The target was a thioesterase domain-containing protein from Helicobacter.

Target sequence: MYQTRIYYEDTDCGGIVYHSNYLKYCERARSEWFFSQGILPQQNNIGFVVKNMTLDFLSPAKLGDLLTIHTEILEQKNVSITLKQTILRDSLQKNSLEKSDSKPIFTAIITLVCLESTTQRITKIPQWAKEIFQISH

Starting nanobody, numbered sequentially rather than by an antibody scheme: QVQLVESGGGLVQAGGSLRLSCAASGSISNANNMGWYRQAPGKQRELVAAILLRGIIIYADSVKGRFTLSRDNAKNTVYLQMNSLKPEDTAVYYCNVYRGTSYWGQGTQVTVSS

Here is the predicted structure of the unmutated complex.
């Protein structure tokens, strides 16, 4: 699981996280599966790109919130992988009467496809990536 | 500070074998990831094999079944046994240790002639 703090740069003029930034946090979370092992997620001319996403924006995040991104594998095929990414919020400025709980503020179903980076052609997920998915799951 | 010394490179005929060694010294433990990358002239450095978390070993698909990575934790040394070598395996082979960041050796040349 990956965590990030919300800073000024993450928020819009309305004081909440601009909706597209949730996708950046999701990308960082799944990239950290590789980086935590010292391995680039683009390796040996193989990389992953988003094929499609289904997104639910459930609650806004604000300056100072700590977000936790959970990533689980829903399906792994020969050339693609489908993930569920869930974002939980822990607010720095909680009301003293509020019960602290971690309800999802954002969910995504994301399908990534494996590409050969120089040709942009779909290719088989390599063994090294499959093993990292296994470790991280 | 981590220091890496590679050895075992050389010239070999296609179909032959070589064994590379990488000894690590300095602030390293057996929990750190270790492995091998290679770079041919004009190409990007590519992953060959690595030992990851919990001893999981990964291989590039191009070397799987031909190369075997092993580790001697007592000596902080990783070995790459390279069998059935092909001309396309010709490259400088670099030892890598990951500990929050990557440390690299100076490289050892492997040349596979047809």

All structures and binding effects here were computed, and only experiments could confirm them.

## Trial 1: A31V

With A31V in CDR1, the nanobody was predicted to bind about as well as before. Neither alanine nor valine made steady contact with the target, so the extra bulk had nothing to pack against. Elsewhere, binder Ile58 left target Ile39, and binder Tyr98 lost its hydrogen bond to the target's Phe35 backbone, at little apparent cost. The starting design remained the baseline.

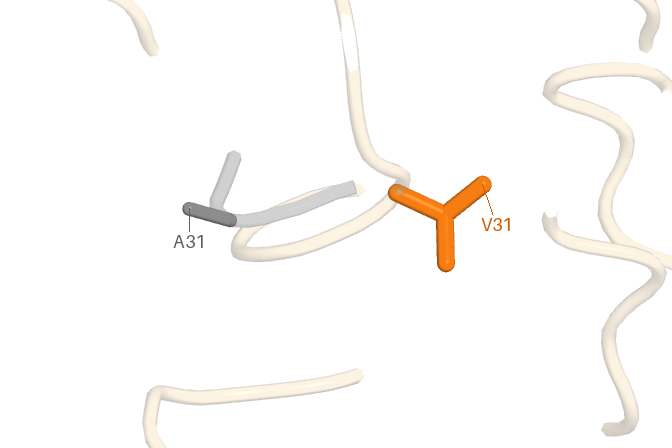
A31V, with the old binder laid onto the new pose and no target residue near enough to draw; close-ups show old side chains in gray, new ones in orange and target residues in blue. In every panel, a dashed line is a polar contact in that particular model; the text follows the consensus of the predictions, so the two can differ.

## Trial 2: N33S

N33S, also in CDR1, was predicted to bind better and became the baseline. Asparagine had hydrogen-bonded to both the backbone and side chain of target Gln37, whereas serine kept only the backbone bond. Its neighbor Asn32 gained a bond to the target's Ser36 backbone, although CDR2 lost contacts with target Ile39, Gln127 and Glu131. The shorter side chain may have let CDR1 settle more comfortably against the end of this helix.

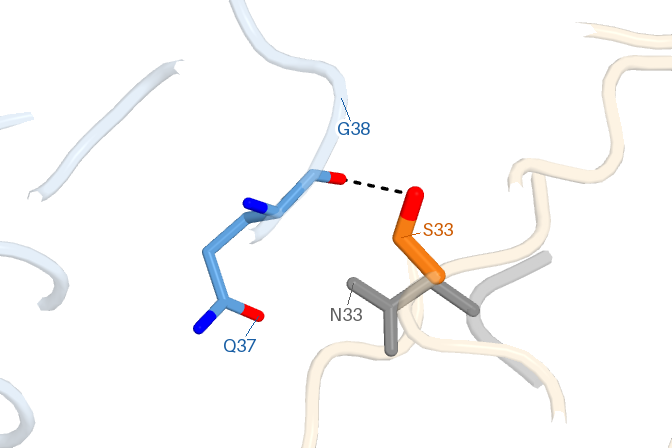
N33S beside target Gln37 and Gly38.

## Trial 3: L52H and Y59L

Combining L52H and Y59L in CDR2 gave a design predicted to bind far worse, and both were dropped. Leu52 had lain against target Gln37, Ile132 and Ile135, while Tyr59 only grazed target Trp128. The variant could not be placed reliably, so its contacts were unknown. A polar histidine plausibly suited the two isoleucines poorly, but the changes were not tested separately.

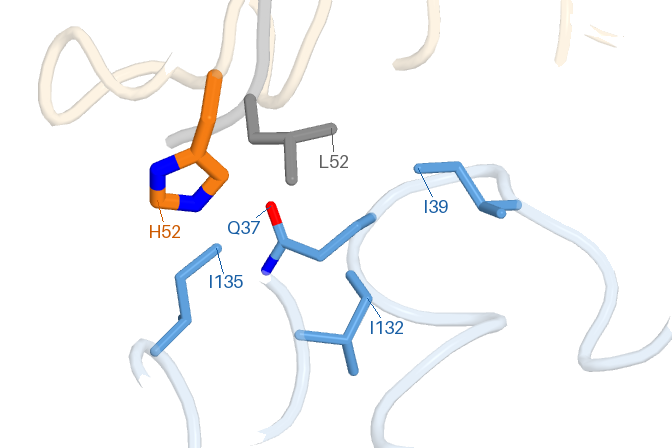
L52H with target Gln37, Ile39, Ile132 and Ile135.

## Trial 4: I58W

The single CDR2 change I58W was predicted to make binding far worse and was discarded. Ile58 had packed against target Trp128 and Glu131, and with tryptophan no dependable binding arrangement emerged. Both residues are hydrophobic, so size and shape were the likely problem: the broad, rigid indole may not have fitted against this helix.

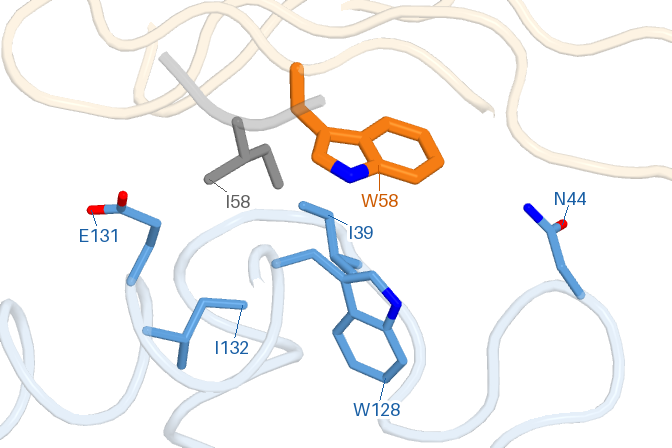
I58W among target Ile39, Asn44, Trp128, Glu131 and Ile132.

## Trial 5: L53R and Y59R

Two CDR2 changes, L53R and Y59R, produced a new baseline that was predicted to bind better. Arg53 packed against target Gln37, where leucine had made a hydrogen bond through its backbone. Arg59 used its backbone to bond to target Gln127, as did neighboring Ile57. Binder Glu46 also met target Asn44, and binder Ile56 returned to target Glu131. Neither arginine formed a salt bridge, so better seating of CDR2 seemed likelier than charge pairing, though neither change could be credited alone.

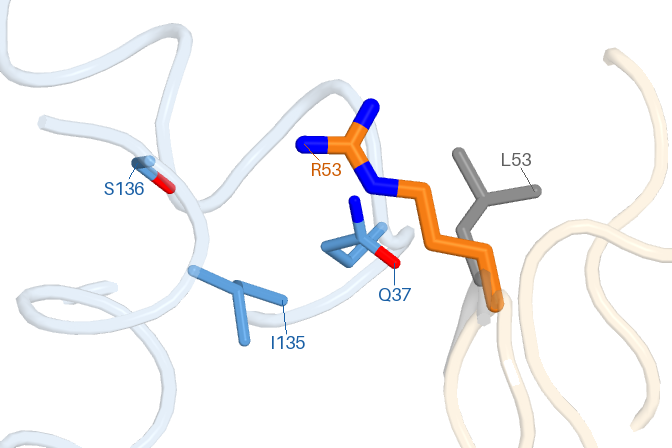
L53R near target Gln37, Ile135 and Ser136.

## Trial 6: S33N

Restoring asparagine with S33N was predicted to leave the design binding far worse, so serine stayed. Asn33 recovered the extra hydrogen bond to target Gln37, but binder Asn32 lost its bond to the target's Ser36 backbone. This mirrored trial 2 in a different background, suggesting that the fit of a small residue here mattered more than an additional bond to Gln37.

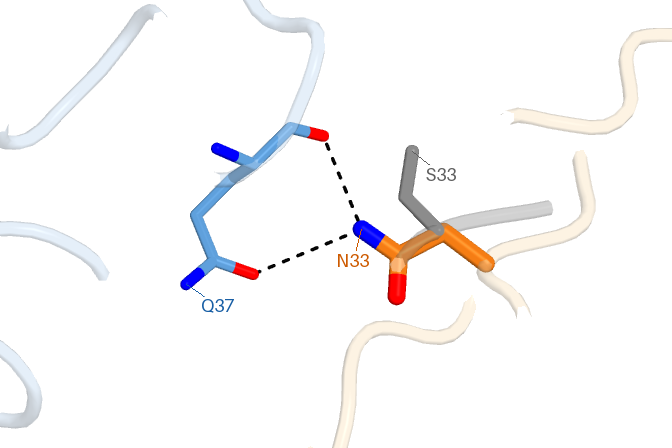
S33N next to target Gln37.

## Trial 7: I58E and Y98D

I58E in CDR2, together with Y98D in CDR3, was predicted to bind far worse. Ile58 had covered target Ile39, Trp128 and Glu131, and Tyr98 had rested on target Gln37 and Gly38. The variant's position on the target was too uncertain to assign contacts. Burying a carboxylate is costly, particularly near an acid such as Glu131, but either change could have been responsible. Neither was kept.

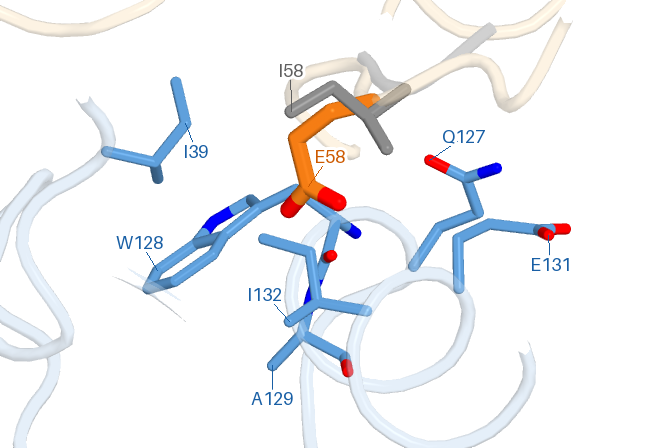
I58E, with the variant laid onto the earlier design's pose, near target Ile39, Trp128, Glu131 and Ile132.

## Trial 8: R53L and Y98R

The design carrying R53L and Y98R was also predicted to bind far worse and was set aside. Arg53 and Tyr98 had both leaned on target Gln37, with the tyrosine reaching Gly38 too, and their replacements gave no trustworthy model of the complex. Leucine had been workable at position 53 earlier, which cast some suspicion on losing the flat ring at 98 without isolating it.

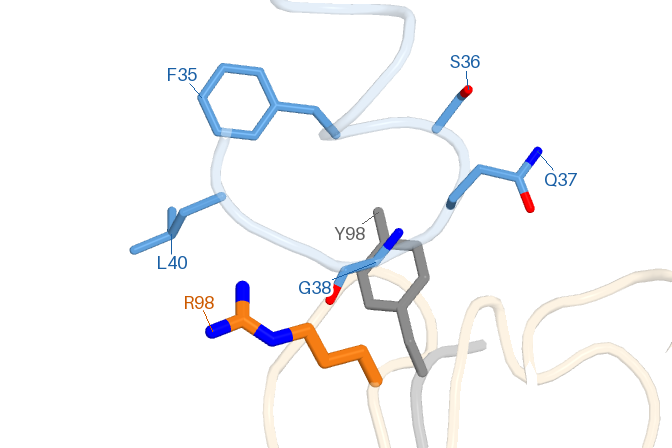
Y98R beside target Phe35, Ser36, Gln37, Gly38 and Leu40.

## Trial 9: R59W

R59W left predicted binding essentially unchanged, and the baseline kept arginine. Tryptophan preserved the hydrogen bond from the binder's backbone to target Gln127 and added some packing against that residue. Because the bond came from the main chain, it could plausibly survive a very different side chain, and the positive charge appeared dispensable.

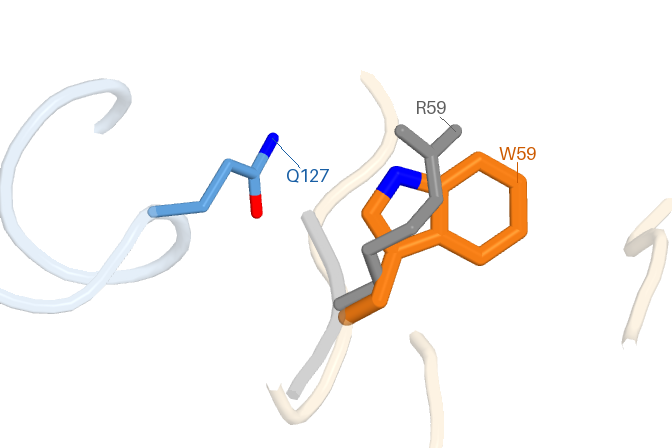
R59W alongside target Gln127.

## Trial 10: S33P and I57P

With S33P in CDR1 and I57P in CDR2, the nanobody was predicted to bind worse, and neither was retained. Pro33 packed on target Gln37 without serine's hydrogen bond. Pro57 lost the backbone bond to target Gln127 and merely brushed Glu131. Proline has no amide hydrogen and restricts the chain, which may explain both losses. Binder Asn32 and Glu46 also lost contacts, and new bonds from binder Arg53 and Tyr98 to the target's Phe35–Gln37 stretch did not compensate.

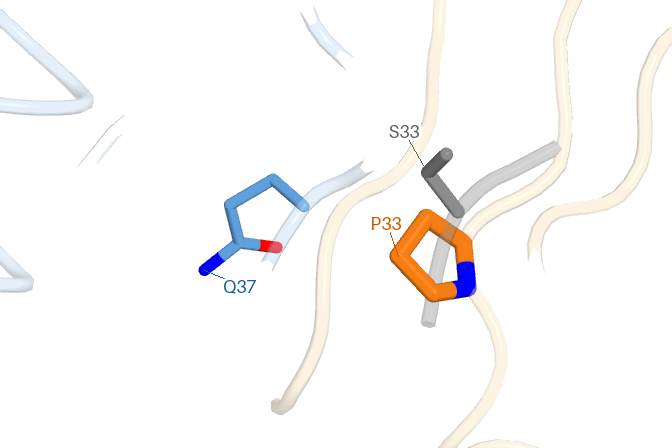
S33P against target Gln37.

## Trial 11: R53G and Y98F

R53G paired with Y98F was predicted to bind far worse, leaving the baseline in place. Glycine gave up nearly all of arginine's contact with target Gln37, while Phe98 kept the ring's packing on target Gln37 and Gly38 and added Ser36. Binder Arg54 gained a bond to the target's Ile135 backbone, but binder Leu52 left target Ile132, and binder Asn32 lost its Ser36 bond. Glycine may have loosened CDR2, although the missing tyrosine hydroxyl could also have mattered.

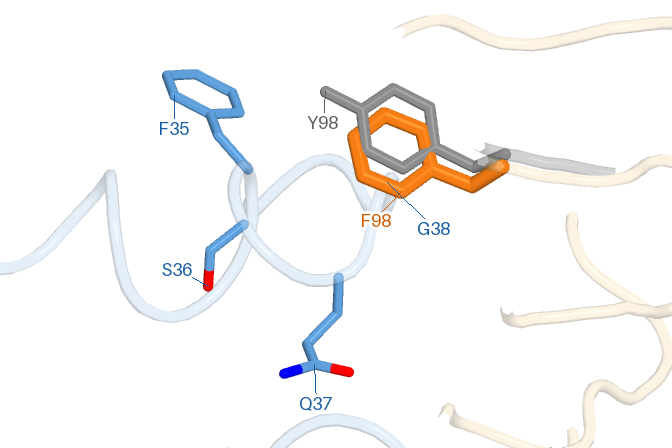
Y98F with target Phe35, Ser36, Gln37 and Gly38.

## Trial 12: R54E

Reversing a CDR2 charge with R54E made no real difference to predicted binding, and the change was not adopted. Arginine had only skimmed target Ile135, and glutamate made no lasting contact. Position 54 seemed to lie at the rim of the site, where charge counted for little.

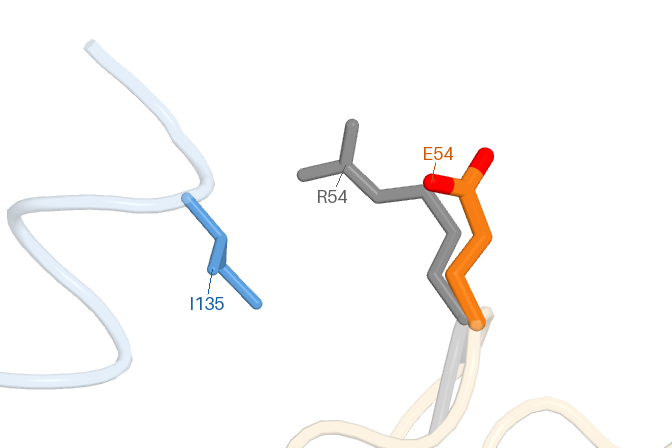
R54E near target Ile135.

## Trial 13: R54I and R59N

The combination of R54I and R59N was predicted to bind far worse and was rejected. Ile54 packed against target Ile135 more fully than arginine had, and Asn59 retained the backbone bond to target Gln127. The only loss was binder Leu52's contact with target Ile132. These contacts did not readily explain so large a drop, especially as each position had tolerated another substitution.

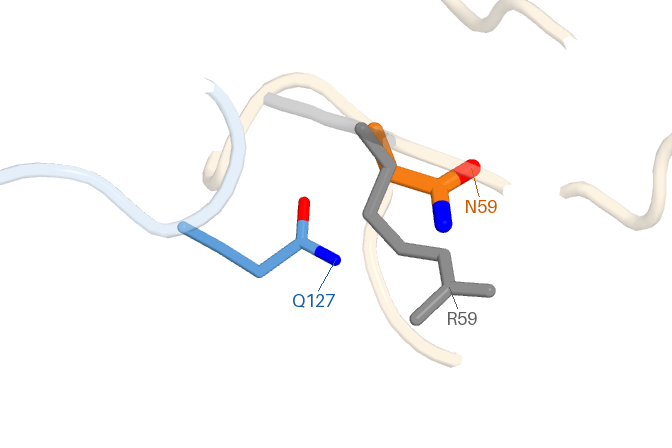
R59N beside target Gln127.

## Trial 14: L52I and I58L

L52I and I58L, exchanging isomers in CDR2, were predicted to improve binding and together formed the next baseline. Ile52 stayed on target Gln37 but traded Ile132 for Ile135. Leu58 kept target Ile39, Trp128 and Glu131 and took over Ile132. Binder Arg53 and Arg54 also packed on target Ile135, and Arg53 gained a backbone bond to Gln37, while binder Leu47 left target Gln43. Shifting the branch points at constant volume apparently fitted this hydrophobic patch better, though the two contributions could not be separated.

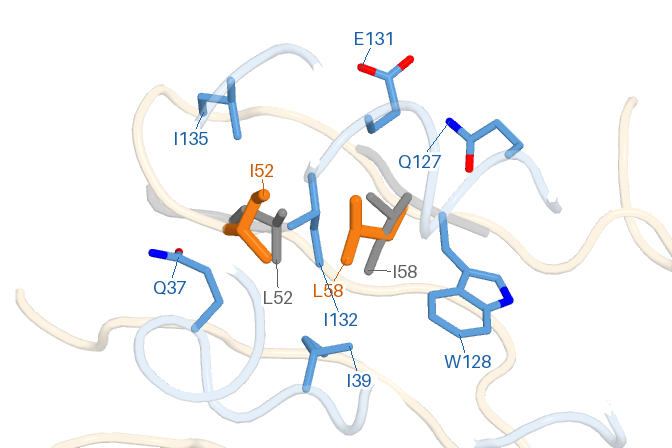
L52I and I58L against target Gln37, Ile39, Trp128, Glu131, Ile132 and Ile135.

## Trial 15: N32T and R59Y

Predicted binding stayed about level with N32T and R59Y, so the baseline stood. Thr32 packed on target Gln37 in place of asparagine's bond to the Ser36 backbone, suggesting that bond was not essential. Tyr59 maintained the main-chain bond to target Gln127. Binder Leu47 and Lys64 gained contacts with target Gln43 and Gln127, respectively, perhaps offsetting binder Arg53's loss of its packing and hydrogen bond at target Ile135.

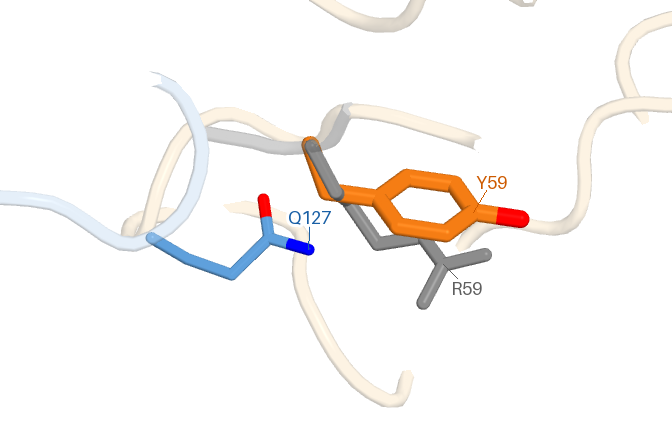
R59Y next to target Gln127.

## Trial 16: I56H and L58F

I56H with L58F was predicted to bind far worse, and neither was carried forward. His56 hydrogen-bonded to target Glu131, where isoleucine had packed, and touched Gln134 as well as Ile135. Phe58 reached target Gln127 but surrendered Ile132, which binder Ile52 picked up. Two framework contacts disappeared: binder Glu46 with target Asn44, and binder Asp61 with the target's Gln127 backbone. As with tryptophan, a ring at 58 may have displaced the binder, but histidine could have shared the blame.

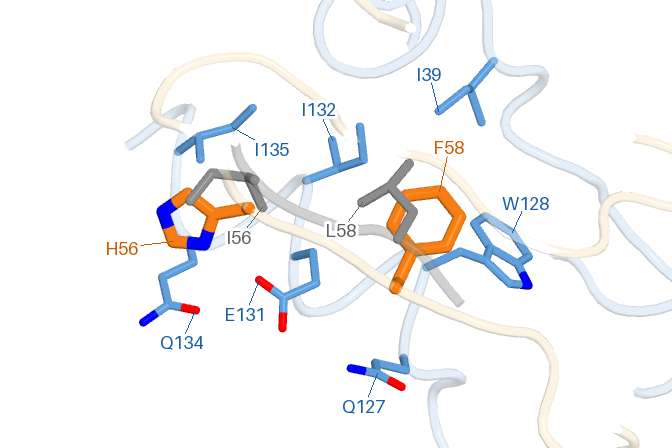
I56H and L58F with target Ile39, Gln127, Trp128, Glu131, Ile132, Gln134 and Ile135.

## The best design and what the predictions favored

The best design came from trial 14 and carried N33S, L52I, L53R, I58L and Y59R. It was predicted to bind far better than the starting nanobody, with a confidently modelled interface.

Final sequence: QVQLVESGGGLVQAGGSLRLSCAASGSISNANSMGWYRQAPGKQRELVAAIIRRGIILRADSVKGRFTLSRDNAKNTVYLQMNSLKPEDTAVYYCNVYRGTSYWGQGTQVTVSS

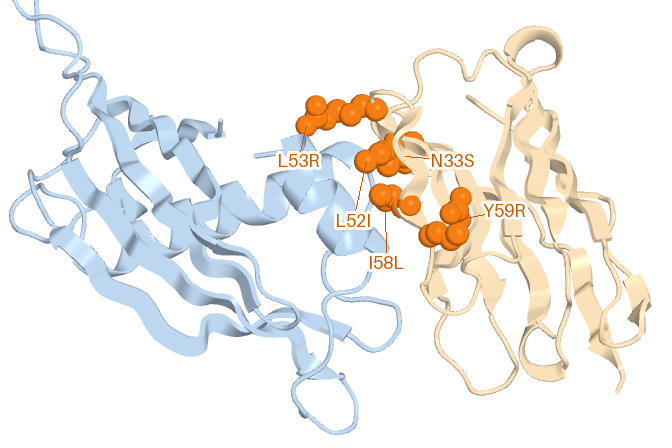
The final complex, with the target in pale blue, the binder in pale orange and side chains that differ from the start as orange spheres.

The predictions favored medium-sized aliphatic side chains at binder positions 52, 56 and 58, covering target Ile39, Trp128, Glu131, Ile132 and Ile135. Around the target's Ser36–Gly38 stretch, they favored a small serine at 33, with arginine at 53 and tyrosine at 98 in the best combination. Binder Ile57 and Arg59 held target Gln127 through their backbones, supported by framework Asp61, while framework Glu46 and Leu47 met target Asn44. Positions 31, 32, 54 and 59 tolerated some variation, although Ile54 with Asn59 fared badly.

The clearest things to avoid were tryptophan at 58 and asparagine at 33, each unfavorable on its own. Paired changes also argued, less directly, against polar or aromatic replacements in the aliphatic cluster, prolines at 33 and 57, glycine at 53 and charge at 98. Overall, the predictions favored close fit and preserved backbone hydrogen bonds over added bulk or extra side-chain bonds.